Interface chemistry of an antibody Fv designed against gacHH

The target was gacHH, a Rho GTPase-activating protein from Dictyostelium discoideum. The site addressed by the antibody Fv combined a hydrophobic helical patch with neighbouring polar loops and was bordered by lysines and arginines. All structures and binding outcomes described here were computed, and none rests on an experimental measurement.

Target sequence: SNKESLPFRRDVIEKVINHLRENSLDTEGIFRLSGNMESVRGIVKSFAHGEPNLSFEVHNISNALKHYLRSLDPPLIPYEFFLMLLDARKNEDAETIRNIFWKIPSDNRVVLTLLVDLMVKISENSNVNKMNSKNLSIVFGPTILKPRTPTLDRMALMTETQLQCGIIQTFIEDFHYIF

Starting Fv: VH: EVQLVESGGDLVQPGGSLRLSCAASGFTFSSYWMNWVRQAPGKGLEWVSFISDDSSVYYYADSVKGRFTISRDNAKKSLYLQMTSLRAEDTAVYYCARDDWEYFDLWGQGTLVTVSS VL: EIVMTQSPATLSVSPGERATLSCRASQSVGSDLAWYQQKPGQAPRRLIYGASTRATGIPARFSGSGSGTEFTLTISSLQSEDFAIYYCQQYYDWPPTFGGGTKVEIK

Computed backbone of the complex, before any changes:
Amino acid sequence: SNKESLPFRRDVIEKVINHLRENSLDTEGIFRLSGNMESVRGIVKSFAHGEPNLSFEVHNISNALKHYLRSLDPPLIPYEFFLMLLDARKNEDAETIRNIFWKIPSDNRVVLTLLVDLMVKISENSNVNKMNSKNLSIVFGPTILKPRTPTLDRMALMTETQLQCGIIQTFIEDFHYIF
Amino acid sequence: EVQLVESGGDLVQPGGSLRLSCAASGFTFSSYWMNWVRQAPGKGLEWVSFISDDSSVYYYADSVKGRFTISRDNAKKSLYLQMTSLRAEDTAVYYCARDDWEYFDLWGQGTLVTVSS
Amino acid sequence: EIVMTQSPATLSVSPGERATLSCRASQSVGSDLAWYQQKPGQAPRRLIYGASTRATGIPARFSGSGSGTEFTLTISSLQSEDFAIYYCQQYYDWPPTFGGGTKVEIK
């Protein structure tokens, strides 16, 4: 079916991530708790317009980033890397995951590095913010890594989702090796 | 006030089907990840299934994979467990549990499922 | 899957005394461990998360300690309402798993 995708704006994402790095590390449930939907909608529009409006409570900003990333087509990790990454995760092959990451287009790699670095910083403070690498991987797995054509098999979909989340968890836990 | 209320437990024959419901009230249901946990009579607790706030991530215990389906309706503040191909070992009180860091900070009263010929 | 082993299965304690409950994980779970209390005919109630953090509203007589594979729940001065079954649960990895429980009963 037809869906409205948003333009990939590296400069906007960088500004949003930097704002969150400065303002969210102590925030309980960051990226997991909801924001005000009307505010979130407006903030996402500002991202798409190229002029991010960050004058909102931090949960609204984090939710806006999450929704913006979900709306990208192709996703932040382009479709052609999906099956390779899942296979590498299934084989517990961090070296191959690292090699695949470095083949991703440079603008996407920069954004992904900044995003995962933010997740690392959040997870290092999880005793305060309650968001460890496992929780963050649930939020971001299906957000930034998805197939071009989703399977109709419910059990296969669950298995793919487990691997998607596992890849994000690997990025966070092995950040210094992969990035 | 802040509560979870399960319903739909019943006596069913092996191979049968049953749908459990859990009604949430007093909190923003759509913000929370949710679980089903069961307890066989006189036994300990066993995690059954998980679903994220927007249903994009869901997991099942190996003992129920392929037979049970977790779902949620955020507009109705409700969590569901569709059970099929029921077996005697599925006999238990089924609890709906609100997830906080995957520890369960709010539990319903439970609903009893009995699978017996 | 991570196996959680609780000991003892039953602990007989007089009111006012200290109870010490043990929970062991088959592999390290860091501090991703919770404790629950369950009274007869009732749903479990959260007590401790993060191995040592009391949930809101839980009296100070409940304390948790440990990390990695060895965890302890201590009730420093048992009250009449504390006689129940206690469960530990790891949430480090899928699937979340519970210990078999320790029943705390009147000596």
């Amino acid at each position: 079916s037809n869906k409205e995708s948003l333009p990939f704006r590296r400069d906007v994402i960088e500004k949003v991530i930097n704002h969150l790095r400065e303002n969210s590390l102590d925030t309980e449930g960051i990226f997991r708790l909801s924001g005000n939907m009307e505010s979130v909608r407006g903030i996402v529009k500002s991202f798409a317009h190229g002029e991010p409006n960050l004058s909102f409570e931090v949960h609204n900003i984090s939710n806006a980033l999450k929704h913006y990333l979900r709306s990208l087509d192709p996703p932040l990790i382009p479709y052609e890397f999906f099956l390779m990454l899942l296979d590498a995760r299934k084989n517990e092959d961090a070296e191959t995951i690292r090699n695949i990451f470095w083949k991703i287009p440079s603008d996407n790699r920069v954004v992904l590095t900044l995003l995962v670095d933010l997740m690392v910083k959040i997870s290092e403070n999880s005793n305060v913010n309650k968001m460890n690498s496992k929780n963050l991987s649930i939020v971001f797995g299906p957000t930034i890594l998805k197939p071009r054509t989703p399977t109709l098999d419910r059990m296969a979909l669950m298995t793919e989702t487990q691997l998607q989340c596992g890849i994000i968890q690997t990025f966070i836990e092995d950040f210094h090796y992969i990035f | 006030e802040v509560q979870l209320v399960e319903s739909g437990g019943d006596l069913v024959q092996p191979g049968g089907s049953l749908r459990l419901s859990c009604a949430a009230s007093g909190f923003t249901f759509s913000s929370y990840w949710m679980n089903w946990v069961r307890q066989a009579p006189g036994k300990g607790l066993e995690w059954v299934s998980f679903i994220s706030d927007d249903s994009s991530v869901y997991y099942y215990a190996d003992s129920v994979k392929g037979r049970f389906t977790i779902s949620r309706d955020n507009a109705k503040k409700s969590l569901y467990l569709q059970m099929t191909s029921l077996r005697a070992e599925d006999t238990a009180v089924y609890y709906c549990a609100r997830d906080d860091w995957e520890y369960f900070d709010l539990w319903g009263q439970g609903t009893l499922v009995t699978v017996s010929s | 899957e991570i196996v959680m082993t609780q000991s003892p299965a039953t602990l007989s304690v007089s009111p006012g005394e200290r109870a010490t409950l043990s929970c062991r994980a088959s592999q390290s779970v860091g501090s991703d461990l919770a404790w629950y209390q369950q009274k007869p005919g009732q749903a479990p109630r959260r007590l401790i998360y993060g191995a040592s953090t009391r949930a809101t509203g839980i009296p100070a007589r409940f304390s948790g300690s440990g990390s990695g594979t060895e965890f302890t729940l201590t009730i420093s001065s048992l009250q009449s309402e504390d006689f129940a079954i206690y469960y530990c649960q790891q949430y480090y990895d899928w699937p979340p798993t519970f210990g078999g429980g320790t029943k705390v009963e009147i000596k």

Antibody residues are marked VH or VL and numbered sequentially along each chain, not by an antibody convention; unmarked residues belong to the target. Each step mutated the baseline, meaning the best design so far, which was initially the starting Fv.

The first step, VH W33Q, replaced a CDR-H1 tryptophan that lay against Arg32, Asn135 and Ile138. Predicted affinity was essentially unchanged, and the baseline stayed. The glutamine only grazed Ile138, but the Fv shifted and brought VH Trp101 onto Ile138 and Val139, which may have compensated for the missing ring.

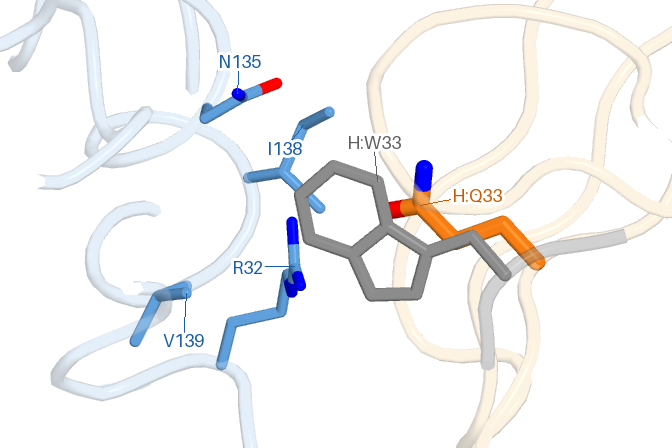
VH W33Q, with the old side chain in gray, the new one in orange, and target Arg32, Asn135, Ile138 and Val139 in blue. These views use one predicted model apiece and draw its polar contacts as dashes; the text goes by what most predictions agree on, which may be fewer bonds.

The second step combined VH Y58I and VH D100E. The tyrosine had rested on Arg154 and Met158, and the aspartate had formed a salt bridge with Lys130. The variant scored about level with the baseline and was not kept. The isoleucine hardly reached Met158 and the glutamate sat near the like-charged Glu28, costs perhaps offset by a new backbone hydrogen bond between VH Gly66 and Arg154.

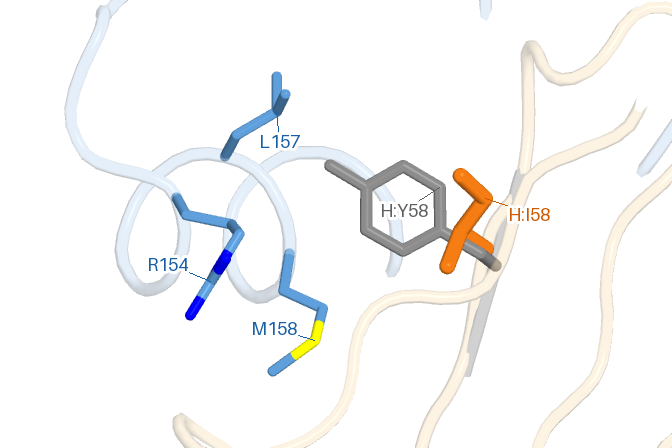
VH Y58I with target Arg154, Leu157 and Met158.

In the third step, VH Y58I came with VH S31T and VL D93N. The serine had hydrogen-bonded to Ser34, while the aspartate had brushed Lys134. Predicted binding held steady, so the baseline remained. VH Thr31 and VH Ile58 made backbone hydrogen bonds to Arg32 and Gln162, respectively, and VL Asn93 bonded to Gln169. Losses elsewhere, including the backbone bond between VL Tyr91 and Lys134, may have cancelled these gains.

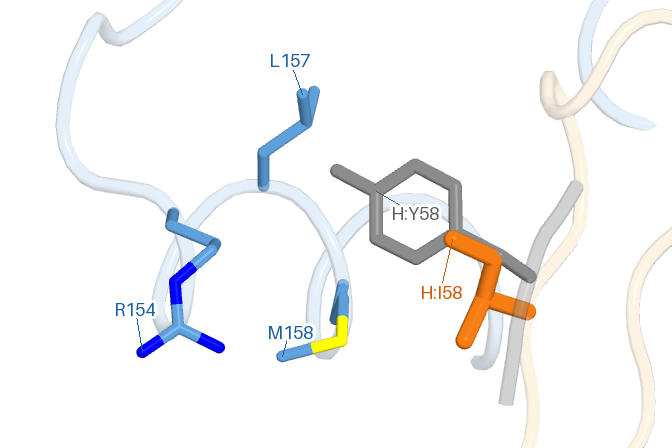
VH Y58I in the third step, beside target Arg154, Leu157 and Met158.

The fourth step paired VH Y58I with VL P96L, at a CDR-L3 proline without stable target contact. Predicted affinity decreased, and the pair was dropped. The leucine made no lasting contact either, and VH Ile58 only skimmed Met158. The contacts did not explain the decline, although removing a proline could have loosened the loop.

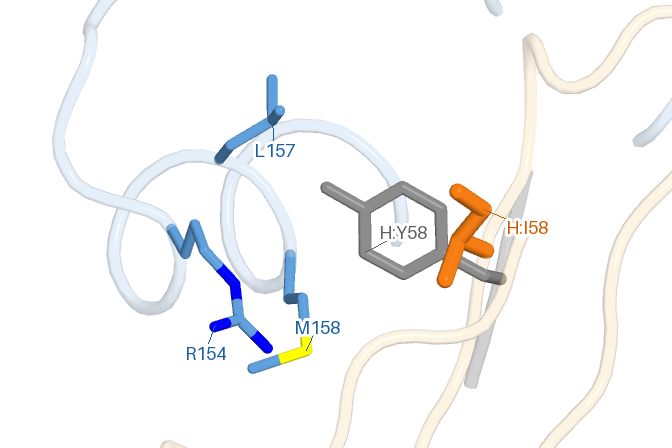
VH Y58I in the fourth step, near target Arg154, Leu157 and Met158.

The fifth step joined VH Y58I and VH D100E to VL Y91W, replacing the CDR-L3 tyrosine that had a backbone hydrogen bond to Lys134. This combination was predicted to boost binding and became the baseline. VL Trp91 lay against Lys134, while VH Trp33 gained contact with Val139, VH Trp101 with Glu28, and VH Glu102 with Asn132. Only the tryptophan distinguished this variant from that of the second step, so it accounted for the gain in this background, probably because its broad ring covered more of the lysine's aliphatic stem.

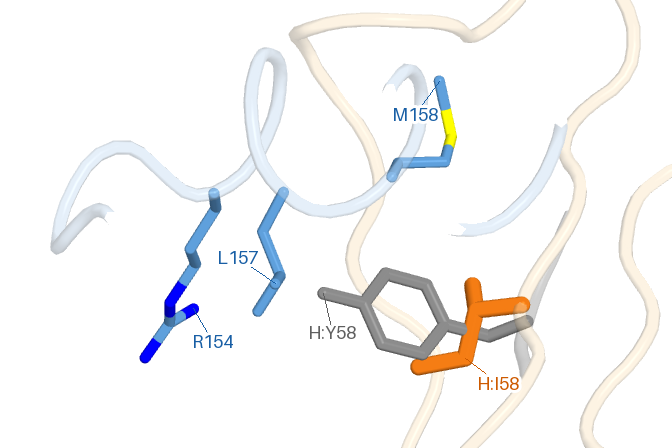
VH Y58I in the fifth step, with target Arg154, Leu157 and Met158.

The sixth step, VL G50D, changed a CDR-L2 glycine that had no regular target partner. Predicted affinity hardly moved, and the mutation was set aside. The aspartate formed a salt bridge with Lys130, while VH Trp33 lost Val139. That loss, or the cost of stripping water from the charges, may have absorbed any benefit.

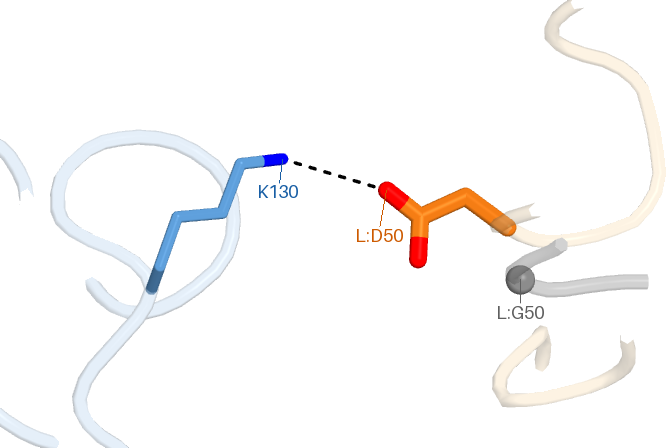
VL G50D with target Lys130.

The seventh step introduced VH G66D, at a framework glycine that brushed Met155, and VL G30K, at a glycine outside the interface. The design scored alongside the baseline and was not adopted. VH Tyr60, VH Lys65 and VH Phe68 gained hydrogen bonds to Arg154, but VH Asp66 only grazed the target and VL Lys30 found no partner. Extra polar contacts in this region apparently added little.

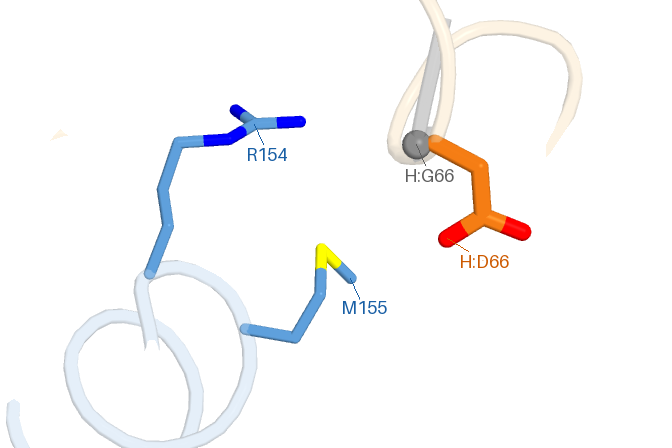
VH G66D with target Arg154 and Met155.

The eighth step made VH S31T and VL W91Y, altering the serine bonded to Ser34 and the tryptophan covering Lys134. The pair was expected to reduce affinity and was discarded. Both new residues met the target only marginally, although VH Glu100 and VH Glu102 gained hydrogen bonds. The result fitted a preference for tryptophan at VL 91, but the threonine may also have contributed.

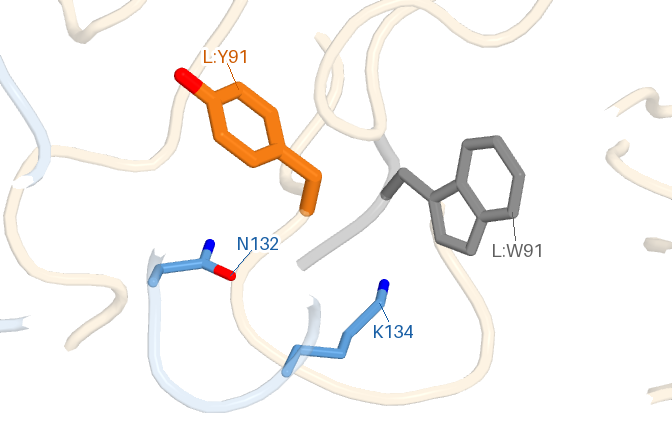
VL W91Y with target Asn132 and Lys134.

The ninth step repeated VH S31T and VL W91Y together with VL G30R, at the non-contacting CDR-L1 glycine. Predicted affinity was comparable to that of the baseline, which was retained. The threonine and tyrosine again made only glancing contacts, and the arginine made no stable one. The contacts therefore left the difference from the eighth step unexplained.

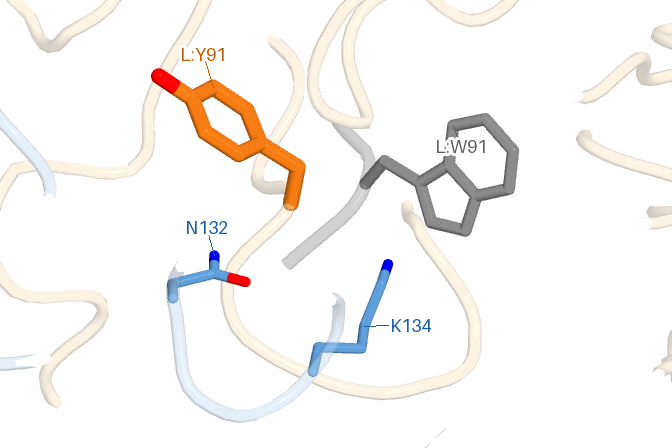
VL W91Y in the ninth step, beside target Asn132 and Lys134.

In the tenth step, VH S31T and VL W91Y were accompanied by VH F50W, at a phenylalanine resting on Ile138. The variant scored below the baseline and was rejected. VH Trp50 still met Ile138, but VH Thr31 had no lasting contact and the salt bridge between VH Asp54 and Arg70 disappeared. The larger ring may have disturbed CDR-H2, though the other mutations had already scored below the baseline without it.

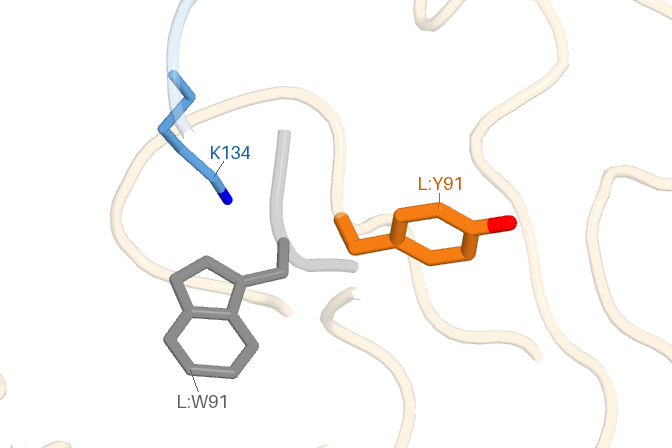
VL W91Y in the tenth step, with target Lys134.

The eleventh step combined VH S31N, at the serine bonded to Ser34, with VH E102D, at a glutamate that bonded to Asn132 and paired with Lys134. Predicted affinity increased, and both mutations were carried forward. VH Asn31 preserved the bond to Ser34, while VH Asp102 kept both polar interactions and added a hydrogen bond to Asn135. The shorter acid may have fitted this polar cluster better, but neither mutation was tested alone.

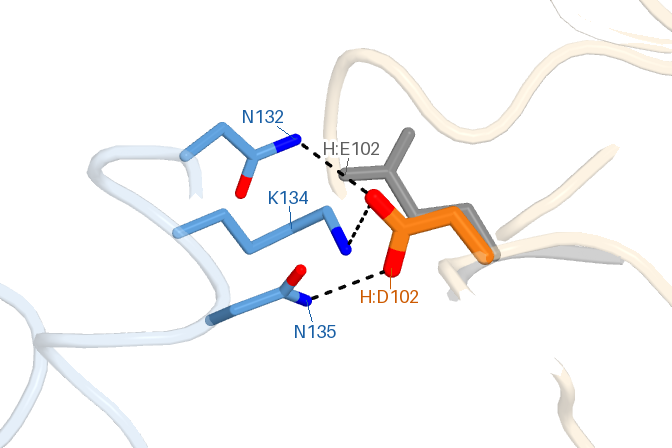
VH E102D with target Asn132, Lys134 and Asn135.

The twelfth step introduced VH N35H, VH G66D and VH E100K. Of the old residues, only the glycine touched the target, lightly, at Met155. The set was expected to enhance affinity and became the baseline. VH His35 made no steady contact, and VH Asp66 and VH Lys100 merely brushed Arg154 and Arg32, respectively. However, VL Trp91 gained packing against Ile138 and a backbone hydrogen bond to Lys134, and VH Phe68 gained a backbone bond to Arg154, while VH Asp99 lost its backbone bond to Arg32. The benefit thus seemed indirect and could not be assigned to one mutation.

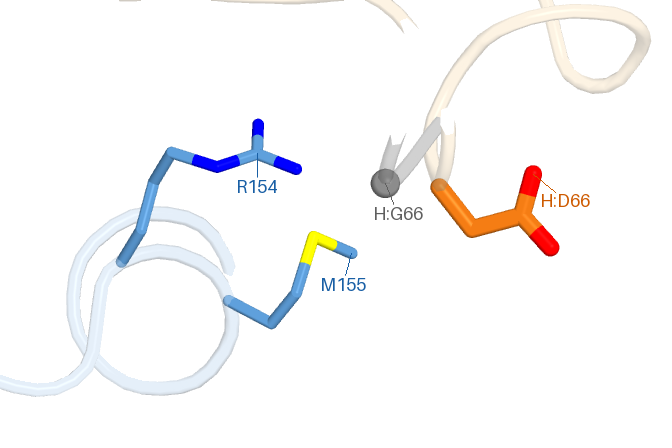
VH G66D in the twelfth step, near target Arg154 and Met155.

The thirteenth step, VH S56H, enlarged a serine that just reached Pro142 and Thr161. No appreciable change in binding was predicted, and the serine stayed. The histidine settled against Arg70 and Pro142, where the added packing may only have repaid the cost of shielding polar groups from water.

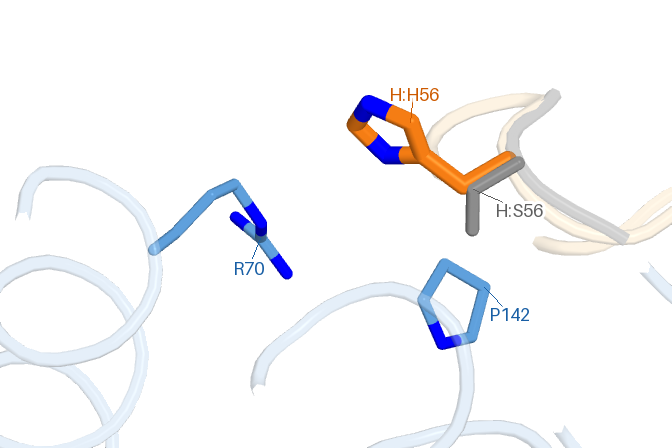
VH S56H with target Arg70 and Pro142.

The fourteenth step tested VL G30R alone, at a glycine still clear of the target. It scored on a par with the baseline and was not retained. The arginine remained unengaged. Elsewhere, new links from VH Asp102 to Arg32 and from VL Asp32 to Asn132 were possibly balanced by loss of the bond between VH Phe68 and Arg154.

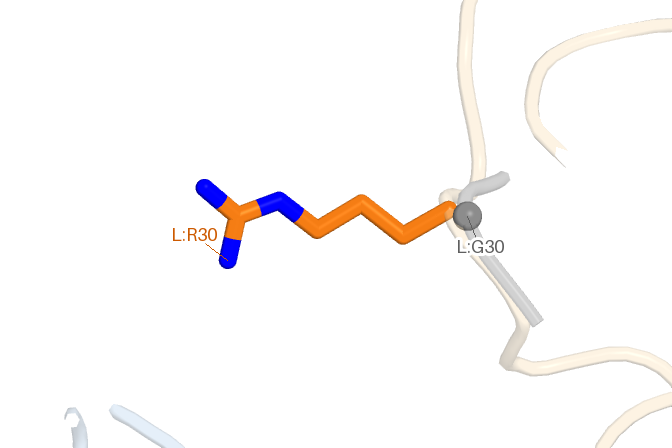
VL G30R, with no target residue near enough to be drawn.

The fifteenth step, VH D54S, removed the CDR-H2 carboxylate that paired with Arg70. It was predicted to diminish binding, so the aspartate was kept. The serine had no stable contact, and new hydrogen bonds from VH Tyr59 to Gln162 and VH Asp99 to Arg32 did not compensate. A short, neutral side chain presumably could not replace the salt bridge.

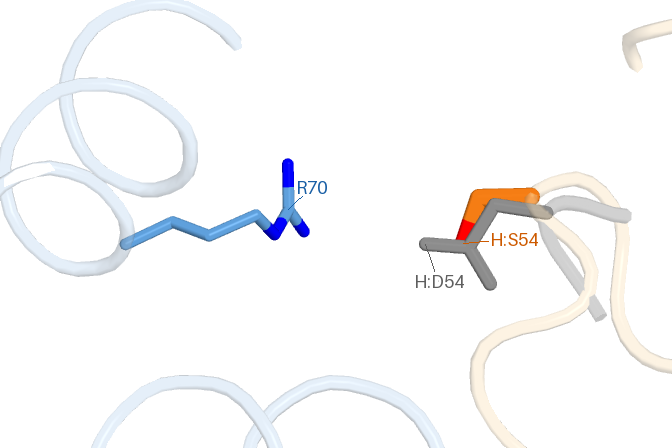
VH D54S with target Arg70.

The best design overall came from the twelfth step and scored far above the starting Fv, with a confidently predicted interface. Relative to the start, it carried S31N, N35H, Y58I, G66D, D100K and E102D in VH, and Y91W in VL.

Final Fv: VH: EVQLVESGGDLVQPGGSLRLSCAASGFTFSNYWMHWVRQAPGKGLEWVSFISDDSSVIYYADSVKDRFTISRDNAKKSLYLQMTSLRAEDTAVYYCARDKWDYFDLWGQGTLVTVSS VL: EIVMTQSPATLSVSPGERATLSCRASQSVGSDLAWYQQKPGQAPRRLIYGASTRATGIPARFSGSGSGTEFTLTISSLQSEDFAIYYCQQWYDWPPTFGGGTKVEIK

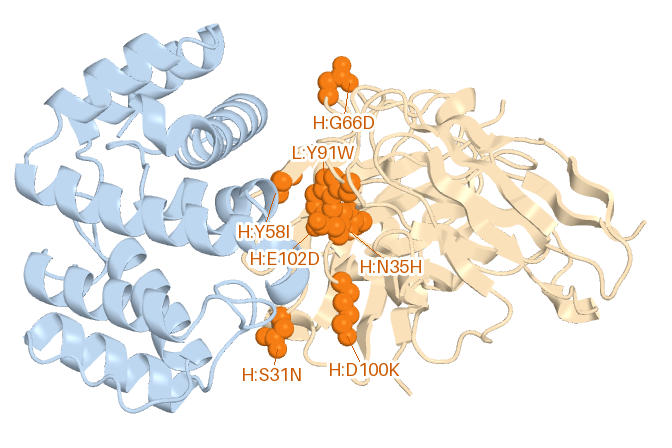
The final complex, with the target in pale blue, the Fv in pale orange, and side chains that differ from the start as orange spheres.

Taken together, the predictions favored a hydrophobic core around Ile138, supplied by VH Trp33, VH Phe50, VH Val57, VL Trp91 and VL Trp94, with VH Trp101 covering the loop around Arg32. Support was clearest for a large aromatic ring at VL 91, against Lys134, whereas VH 33 tolerated glutamine. Around this core they favored aspartates at VH 54, VH 99 and VH 102, facing Arg70, Arg32 and Lys134, and a hydrogen-bonding side chain at VH 31 for Ser34. Of these polar positions, only VH 54 was tested alone.

The predictions disfavored removing the acid at VH 54 and, less conclusively because other mutations accompanied them, returning VL 91 to tyrosine, enlarging VH Phe50 or replacing VL Pro96. Additional contacts from VL 50 or VH 56 brought no predicted gain in affinity.